# Side-chain swaps in a minibinder against peptide chain release factor 2

The target is peptide chain release factor 2 from Eubacteriales.

Target sequence: MSSNENIKELLKTMLSIKKEMEILENSIKGATKLDDLDYVETDFEDLKDQILILEEELEELSETTEEEFKALKIYQEPISCDTYGLGPWQ

Starting binder sequence: PSALARSVISLRRLRRRHERMLREGGRPFSYEELWEILDVIARALDAIIEAFQRDPEANAEEGKEAIRNVREILRLYLEIREAARRRAA

The predicted pose of the binder on its target:
Amino acid sequence: MSSNENIKELLKTMLSIKKEMEILENSIKGATKLDDLDYVETDFEDLKDQILILEEELEELSETTEEEFKALKIYQEPISCDTYGLGPWQ
Amino acid sequence: PSALARSVISLRRLRRRHERMLREGGRPFSYEELWEILDVIARALDAIIEAFQRDPEANAEEGKEAIRNVREILRLYLEIREAARRRAA
């Protein structure tokens, strides 16, 4: 696939991970006792696995060329603030 | 410093705290600590996204370091919880 598509996919993966972190936050907010937090262990493990995949994708991208990074800078896709969920996790 | 640079500092500090907790045999996490883990990671992802949209070449090294630290923070979290469970058994 083109380098622009690879970089665009990387950013979409980051946004997907942020959405899953919102779900995990809601699970923690719903907990009334610390014992209830044992249920979120699987969610944290899944998050770790997604971050590992993201790290591998980023390392593969940086090995391809600097030109692919420069193409991302030149390609200015409009991005909604709602899509990114800017600001800190609640 | 940039938001990404600040995030790397926060991530390193949190990772080192987790390393210390594991070295000390682990203990249960508090609500505040769980909130901090997610908050630091969410802010780091925001900072990486913004940095890569602005100038990915200039921010690639710090972005990679930030992601590695996020992975280690999560890995250590799981190990600390497992160690704490073994101590309680």

Every structure described here, and every gain, loss or neutral effect, is a computational estimate and not a measurement.

## Gly63→Tyr

Taken on its own, Gly63→Tyr is predicted to disfavor binding. Gly63, in binder helix 3, only grazes the target's Leu58, and with tyrosine there the complex cannot be modelled reliably. A large ring probably finds too little room where the two proteins approach each other. The starting sequence remains the working design.

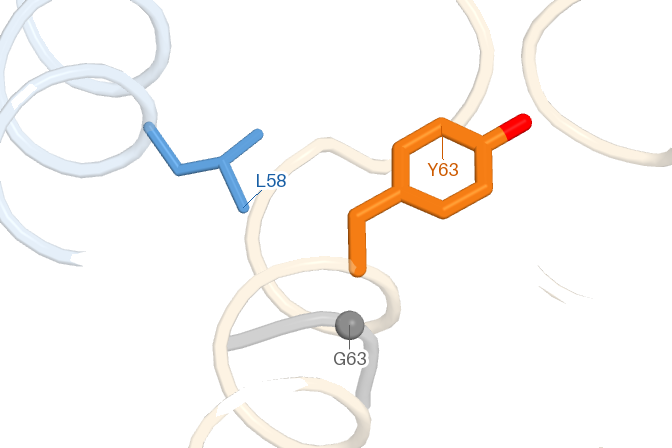
Gly63→Tyr beside target Leu58, with the old side chain in gray, the new one in orange and the target in blue. These views use one predicted model apiece and draw its polar contacts as dashes; only those that persist from model to model count as bonds in the text.

## Ile67→Tyr

The binder bearing Ile67→Tyr is predicted to underperform the working design. From helix 3, Ile67 rests against the target's Leu54 and Glu55, whereas the mutant has no dependable placement on the target. The likely difficulty is fitting a long, rigid aromatic group into a space suited to a compact aliphatic one. Isoleucine stays.

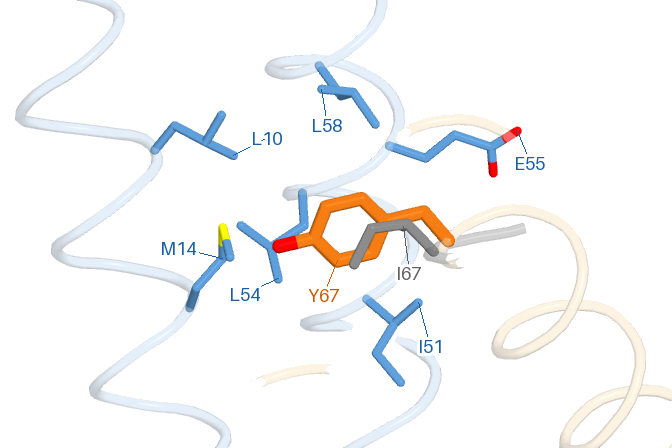
Ile67→Tyr among target residues including Leu54, Glu55 and Leu58.

## Leu45→Met

The Leu45→Met mutant brings no computed gain or loss. Leu45, in helix 2, lies against the target's Ile17 and Lys18, while methionine leans toward the target's Met14. Elsewhere, binder Gln53 picks up target Leu11, but binder Tyr31 and Leu38 lose their packing with target Ala31 and Met21, respectively. These exchanges seem to cancel, and the swap is not kept.

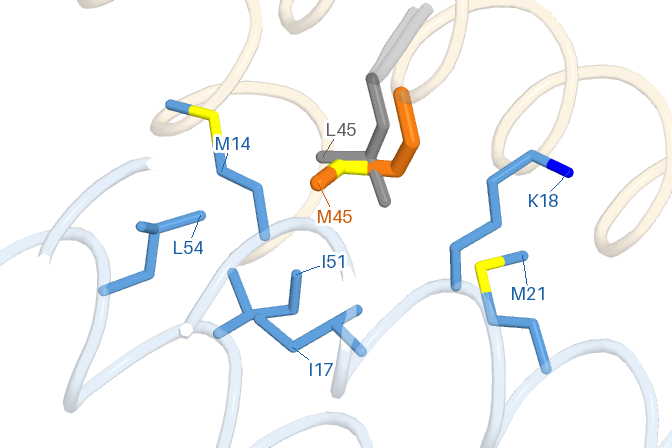
Leu45→Met with nearby target residues, including Met14, Ile17 and Lys18.

## Leu74→Asp

With Leu74→Asp in place, binding is expected to decrease relative to the working design. Leu74 projects from helix 3 toward the target's Phe44, Leu47 and Lys48, and the mutant yields no trustworthy bound structure. A carboxylate is costly to strip of water, and the nearby lysine presumably cannot repay that cost in such oily surroundings. Leucine is retained.

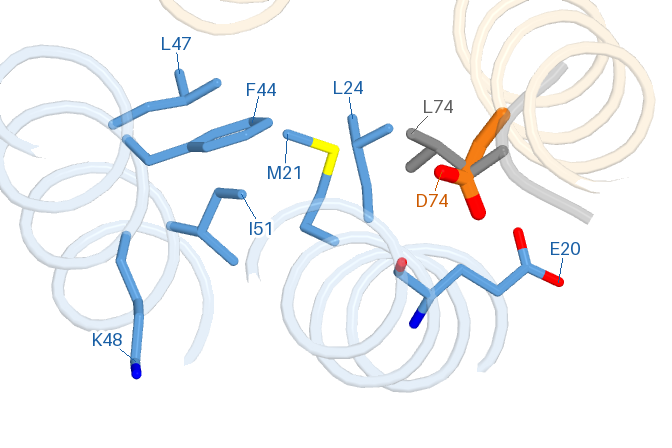
Leu74→Asp amid target residues including Phe44, Leu47 and Lys48.

## Arg54→Glu

With Arg54→Glu, the binder is predicted to grip the target about as well as before. Neither side chain at this helix 2 position makes lasting contact with the target, which may be why a full charge reversal is tolerated. Farther away, binder Arg81 loses its hydrogen bond to the backbone of target Leu37, at no evident cost. The working design is unchanged.

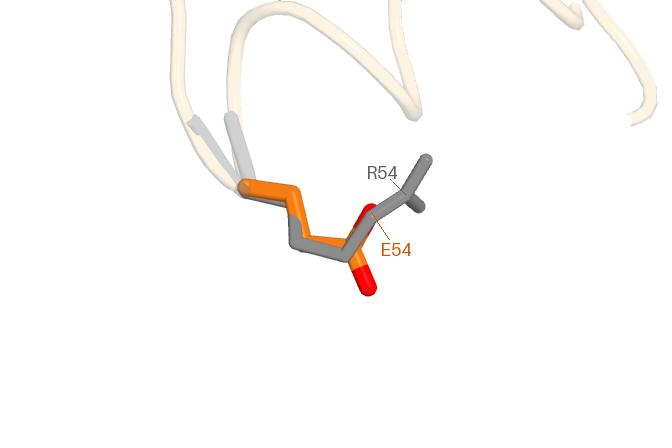
Arg54→Glu, with the old binder laid onto the new pose and no target residue near enough to draw.

## Val70→Tyr

The modelled grip of the Val70→Tyr mutant on the target loosens. Val70, in helix 3, meets the target's Ile51, a pairing of two branched hydrocarbon side chains. Tyrosine leaves the binding arrangement uncertain, so its contacts cannot be read, but its bulk may hold the helices apart. The swap is discarded.

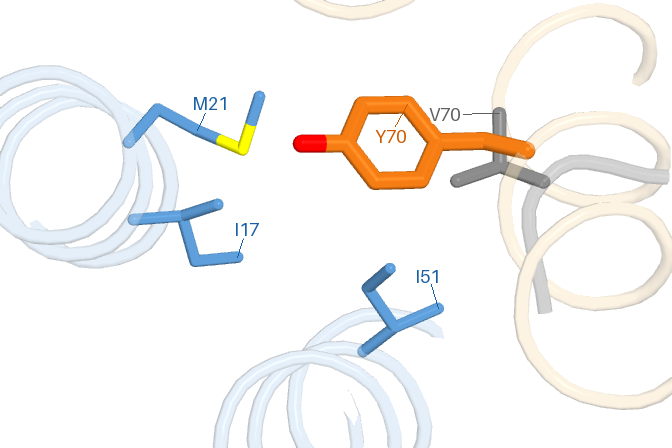
Val70→Tyr near target Ile17, Met21 and Ile51.

## Tyr31→Asp

By itself, Tyr31→Asp appears binding-neutral in the prediction. Binder Tyr31, in helix 2, hydrogen-bonds to the backbone of target Ala31, a loop residue, and leans on both that residue and target Leu37. Aspartate merely brushes the target's Thr32 and Leu37. Since giving up the tyrosine contacts costs so little, they probably contribute little net stability. The swap is not carried forward.

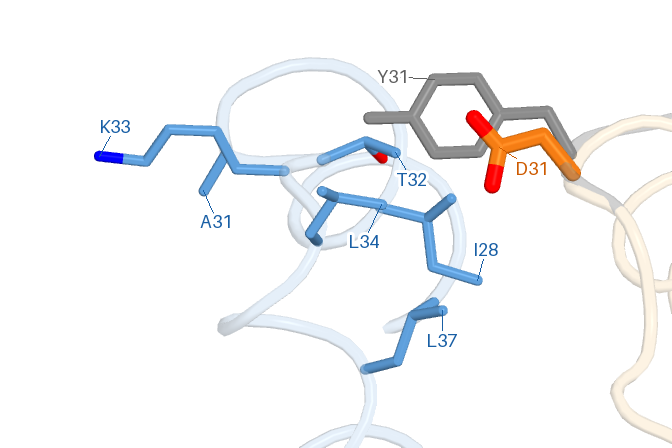
Tyr31→Asp beside target residues including Ala31, Thr32 and Leu37.

## Tyr31→Arg

The binder bearing Tyr31→Arg is predicted to outperform the working design by a wide margin. Where tyrosine bonds to the backbone of target Ala31, arginine bonds to the backbone of both Lys29 and Ala31 and lies along the target's Ile28. Binder Arg81 meanwhile loses its hydrogen bond to target Leu37 and its salt bridge to target Asp38.

A target helix gives way to a loop here. Such helix ends expose carbonyl oxygens, which plausibly suit a long, positively charged hydrogen-bond donor better than they suit tyrosine or aspartate. This mutant becomes the working design.

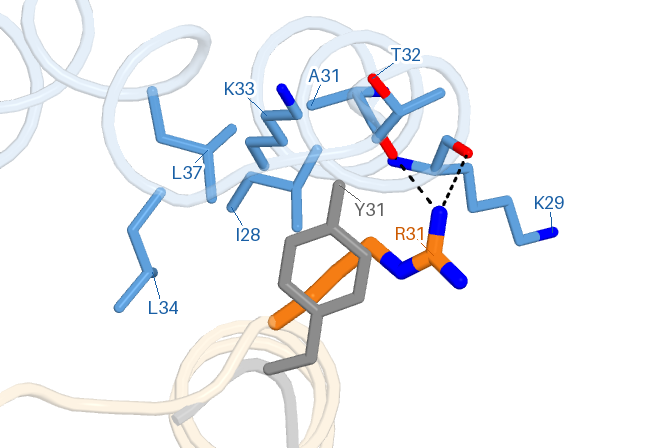
Tyr31→Arg beside target residues including Ile28, Lys29 and Ala31.

## Lys64→Asp

The Lys64→Asp mutant is computed to bind far worse and is dropped. In the working design, Lys64 of helix 3 lies across the target's Leu58, forms a salt bridge with its Glu59 and hydrogen-bonds to its Ser62. No reliable complex emerges for the mutant. Aspartate likely lacks the reach for these contacts, and it would also bring a negative charge near the target's glutamate.

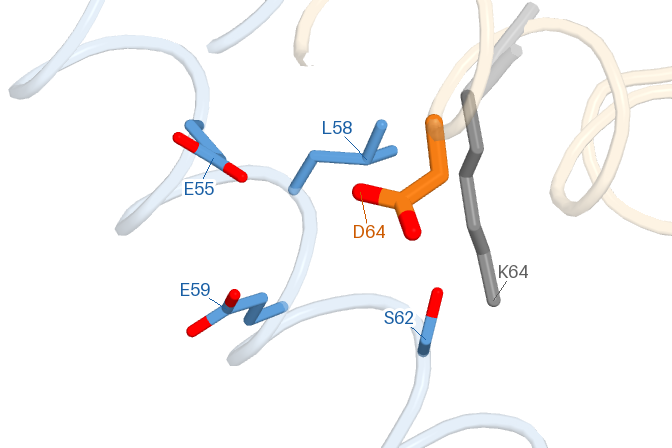
Lys64→Asp with target Glu55, Leu58, Glu59 and Ser62.

## Arg81→Met

Once Arg81→Met is introduced, binding is expected to increase relative to the working design. Arg81, in helix 3, at this stage both touches the target's Glu41 and forms a salt bridge with it. Methionine keeps the packing without the charge pair. Binder Tyr77 and Leu78 also come to rest on that glutamate, although binder Leu34 loses touch with target Ile28.

Closer packing along this stretch of helix may outweigh the salt bridge, as ion pairs near water often yield little net energy. Met81 joins Arg31 in the working design.

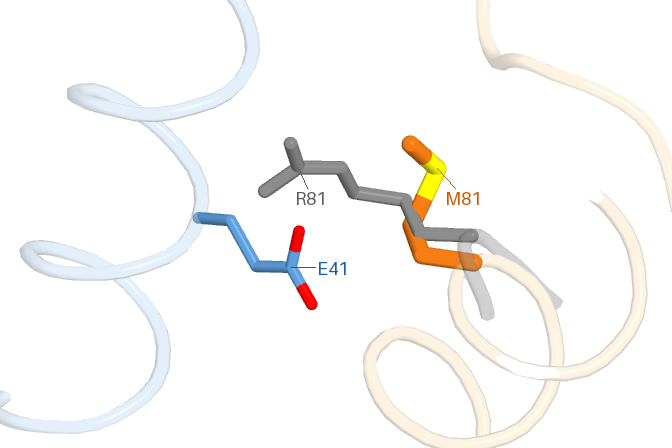
Arg81→Met next to target Glu41.

## Lys64→Arg

With Lys64→Arg, the predicted hold on the target is about the same. Arginine preserves the contact with target Leu58 but gives up lysine's packing against target Glu59 and its hydrogen bond to target Ser62. Set beside the aspartate result, this suggests that length and positive charge matter more here than that particular hydrogen bond. Lysine stays.

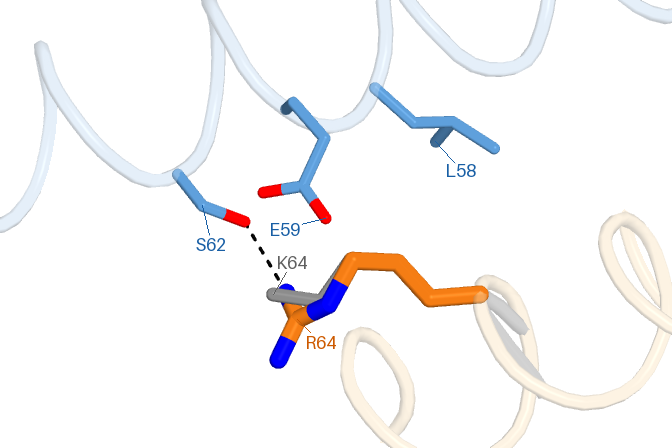
Lys64→Arg with target Leu58, Glu59 and Ser62.

## Asp46→Glu

The computed grip of the Asp46→Glu mutant loosens sharply. Asp46, in helix 2, sits against the target's Lys18 and forms a salt bridge with it. Glutamate still touches the lysine, but the bridge is gone. The charge is identical, so the extra methylene probably carries the carboxylate out of position: even a conservative swap can spoil a pairing that depends on geometry. Aspartate is retained.

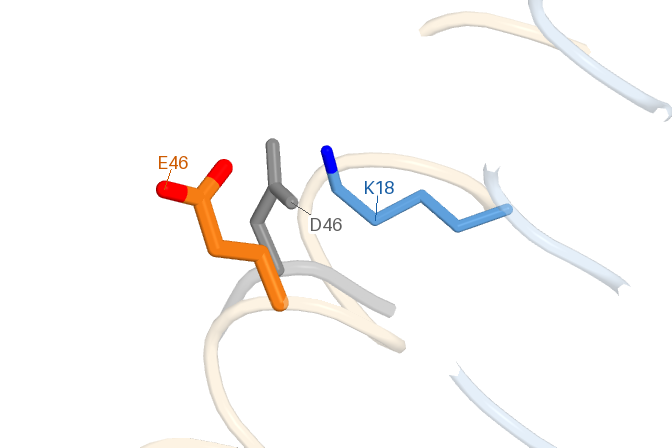
Asp46→Glu next to target Lys18.

## Trp35→Leu

Taken alone, Trp35→Leu is predicted to favor binding. Trp35, in helix 2, contacts the target's Ile28 and Lys29, and leucine keeps both while adding the target's Glu25. Farther along, target Met14 gains binder Leu45 as a partner and loses binder Phe52. The smaller side chain seems to nest between turns of the target helix more readily than a broad indole ring. Leu35 enters the working design alongside Arg31 and Met81.

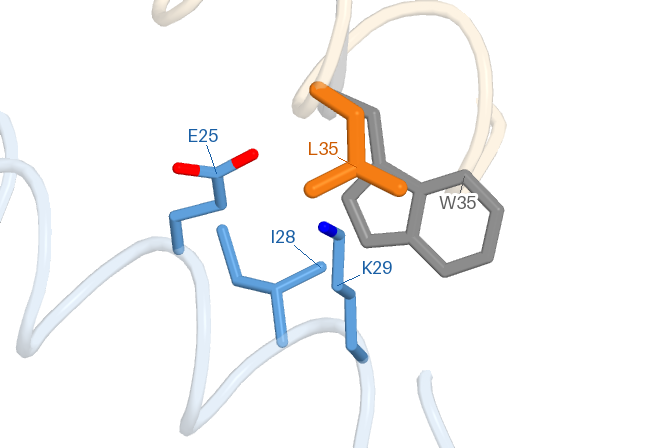
Trp35→Leu with target Glu25, Ile28 and Lys29.

## Arg71→His

The binder bearing Arg71→His is predicted to perform like the working design. Arg71, in helix 3, touches target Ile51 and forms a salt bridge with target Glu55. Histidine instead settles against the target's Lys48 and Leu52, and binder Phe52 regains target Met14. The new packing may compensate for the lost ion pair, or that pair may be worth little. The swap is not adopted.

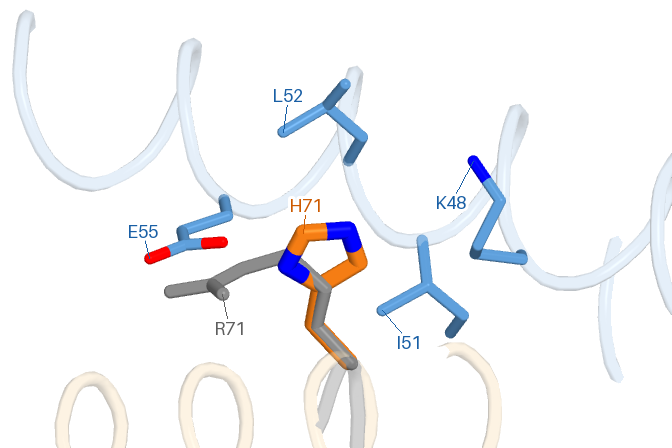
Arg71→His with target Lys48, Ile51, Leu52 and Glu55.

## Val70→Ala

The Val70→Ala mutant shows neither gain nor loss in computed binding. Alanine scarcely reaches the target's Ile51, valine's packing partner, while binder Phe52 recovers its contact with target Met14. Together with the tyrosine result, this implies a position that tolerates a smaller side chain more easily than a much larger one. Valine remains.

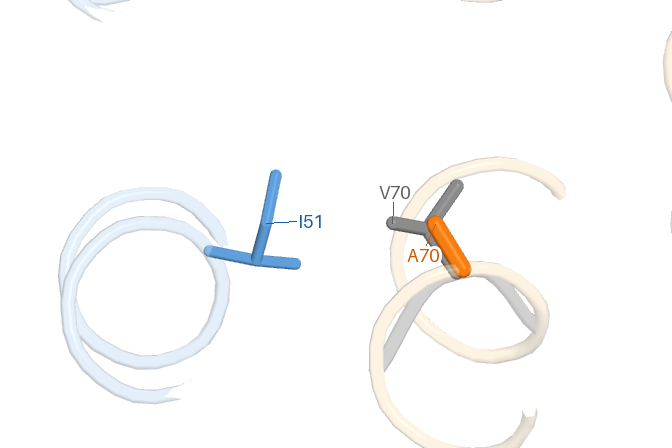
Val70→Ala next to target Ile51.

## Ala60→Leu

After Ala60→Leu, binding is expected to stay level with the working design. Ala60, early in helix 3, has no persistent partner on the target, whereas leucine reaches the target's Leu61 and Ser62. The contacts do not explain why this added packing brings no benefit. Alanine is kept.

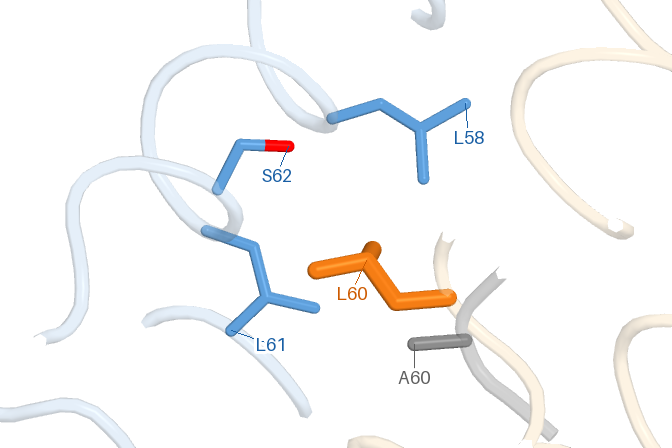
Ala60→Leu near target Leu58, Leu61 and Ser62.

## Met81→Leu

With Met81→Leu, the modelled binder holds the target about as firmly as before. Leucine rests on target Glu41 just as methionine does, and binder Phe52 gains a contact with target Leu10. The sulfur atom and unbranched shape of methionine therefore seem dispensable. The working design is unchanged.

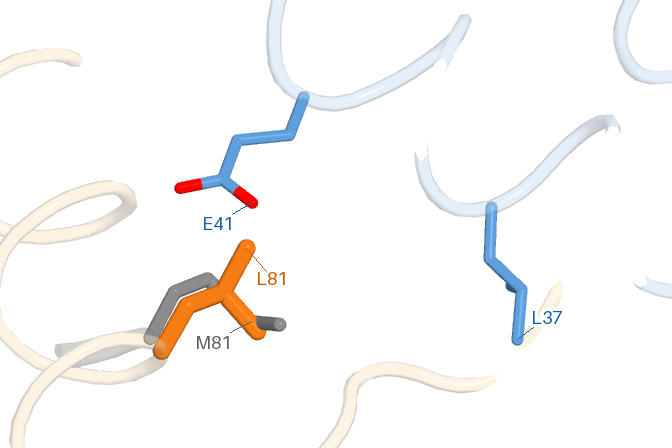
Met81→Leu with target Leu37 and Glu41.

## Met81→Lys

The predicted grip of the Met81→Lys mutant neither tightens nor loosens. Like methionine, lysine lies against target Glu41, and it forms no salt bridge despite its charge. Because methionine, leucine and lysine fare alike, the earlier gain over arginine is unlikely to come from removing a positive charge. The broad guanidinium group may simply fit less well here. Methionine stays.

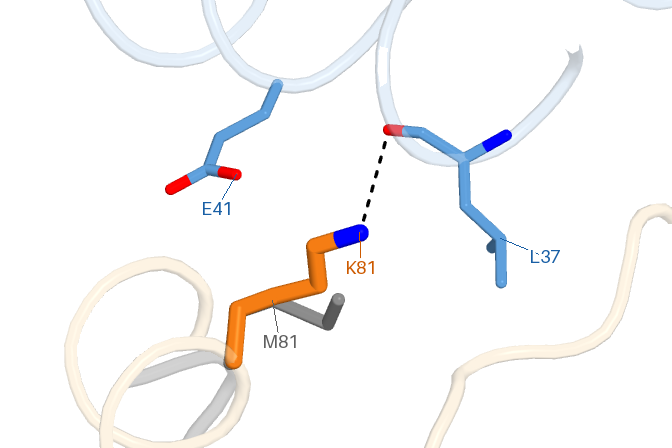
Met81→Lys with target Leu37 and Glu41.

## Gly63→Ala

On its own, Gly63→Ala is computed to be binding-neutral. Alanine, like glycine, makes only glancing contact with the target's Leu58. The site apparently has room for a methyl group though not for a tyrosine ring, and alanine's greater preference for helices brings no visible advantage. Glycine is retained.

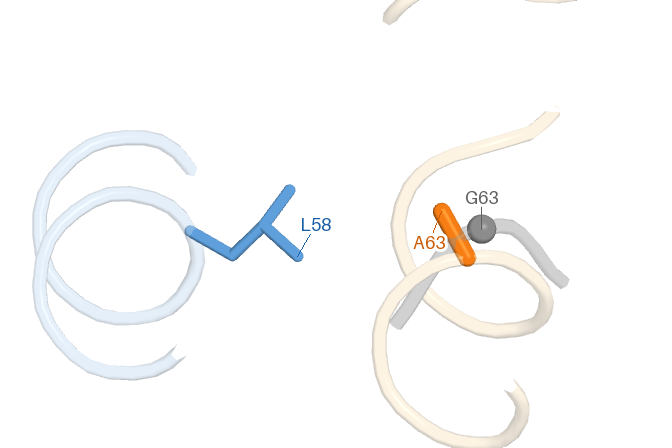
Gly63→Ala next to target Leu58.

## Tyr31→Arg, Trp35→Leu and Arg81→Met together

The best design in the series carries these three swaps and is predicted to bind far better than the starting binder, with a confidently modelled interface.

Final binder sequence: PSALARSVISLRRLRRRHERMLREGGRPFSREELLEILDVIARALDAIIEAFQRDPEANAEEGKEAIRNVREILRLYLEIMEAARRRAA

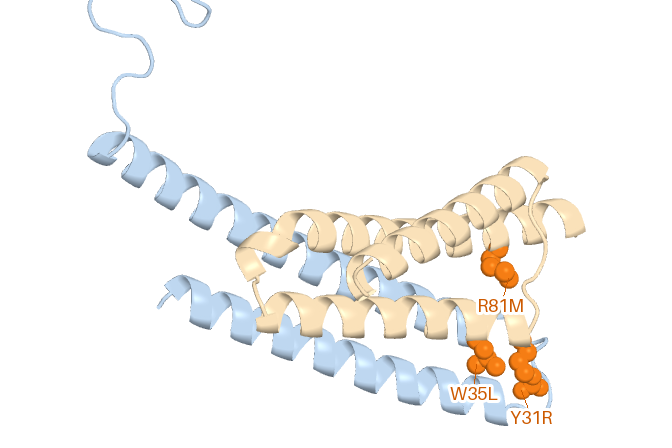
The whole final complex, with the target in pale blue, the binder in pale orange and the side chains that differ from the start as orange spheres.

## What the predictions favor against this target

The predictions favor a largely aliphatic face spread over binder helices 2 and 3. On helix 2, Leu34, Leu38, Ile41, Leu45, Ile48 and Ile49 cover a target surface that includes Met14, Met21 and Ile28, although of these only position 45 is varied, and it also accepts methionine. On helix 3, Ile67, Val70 and Leu74 meet the target's Phe44, Leu47, Ile51, Leu54 and Leu58. At binder position 35, leucine is preferred to tryptophan.

Around this face, the favored polar residues are specific. Binder position 31 does best with arginine, which donates hydrogen bonds to the backbone at the end of a target helix. Position 46 prefers aspartate, paired with target Lys18, and position 64 a long, positive side chain, either lysine or arginine, lying over target Leu58. At position 81, methionine, leucine and lysine serve equally against target Glu41, with no need for a salt bridge. Binder positions 54, 60 and 71 are indifferent to the swaps tried.

The predictions argue against bulky aromatic residues such as tyrosine at binder positions 63, 67 and 70, against aspartate at 64 or 74, and against lengthening the binder's Asp46 to glutamate.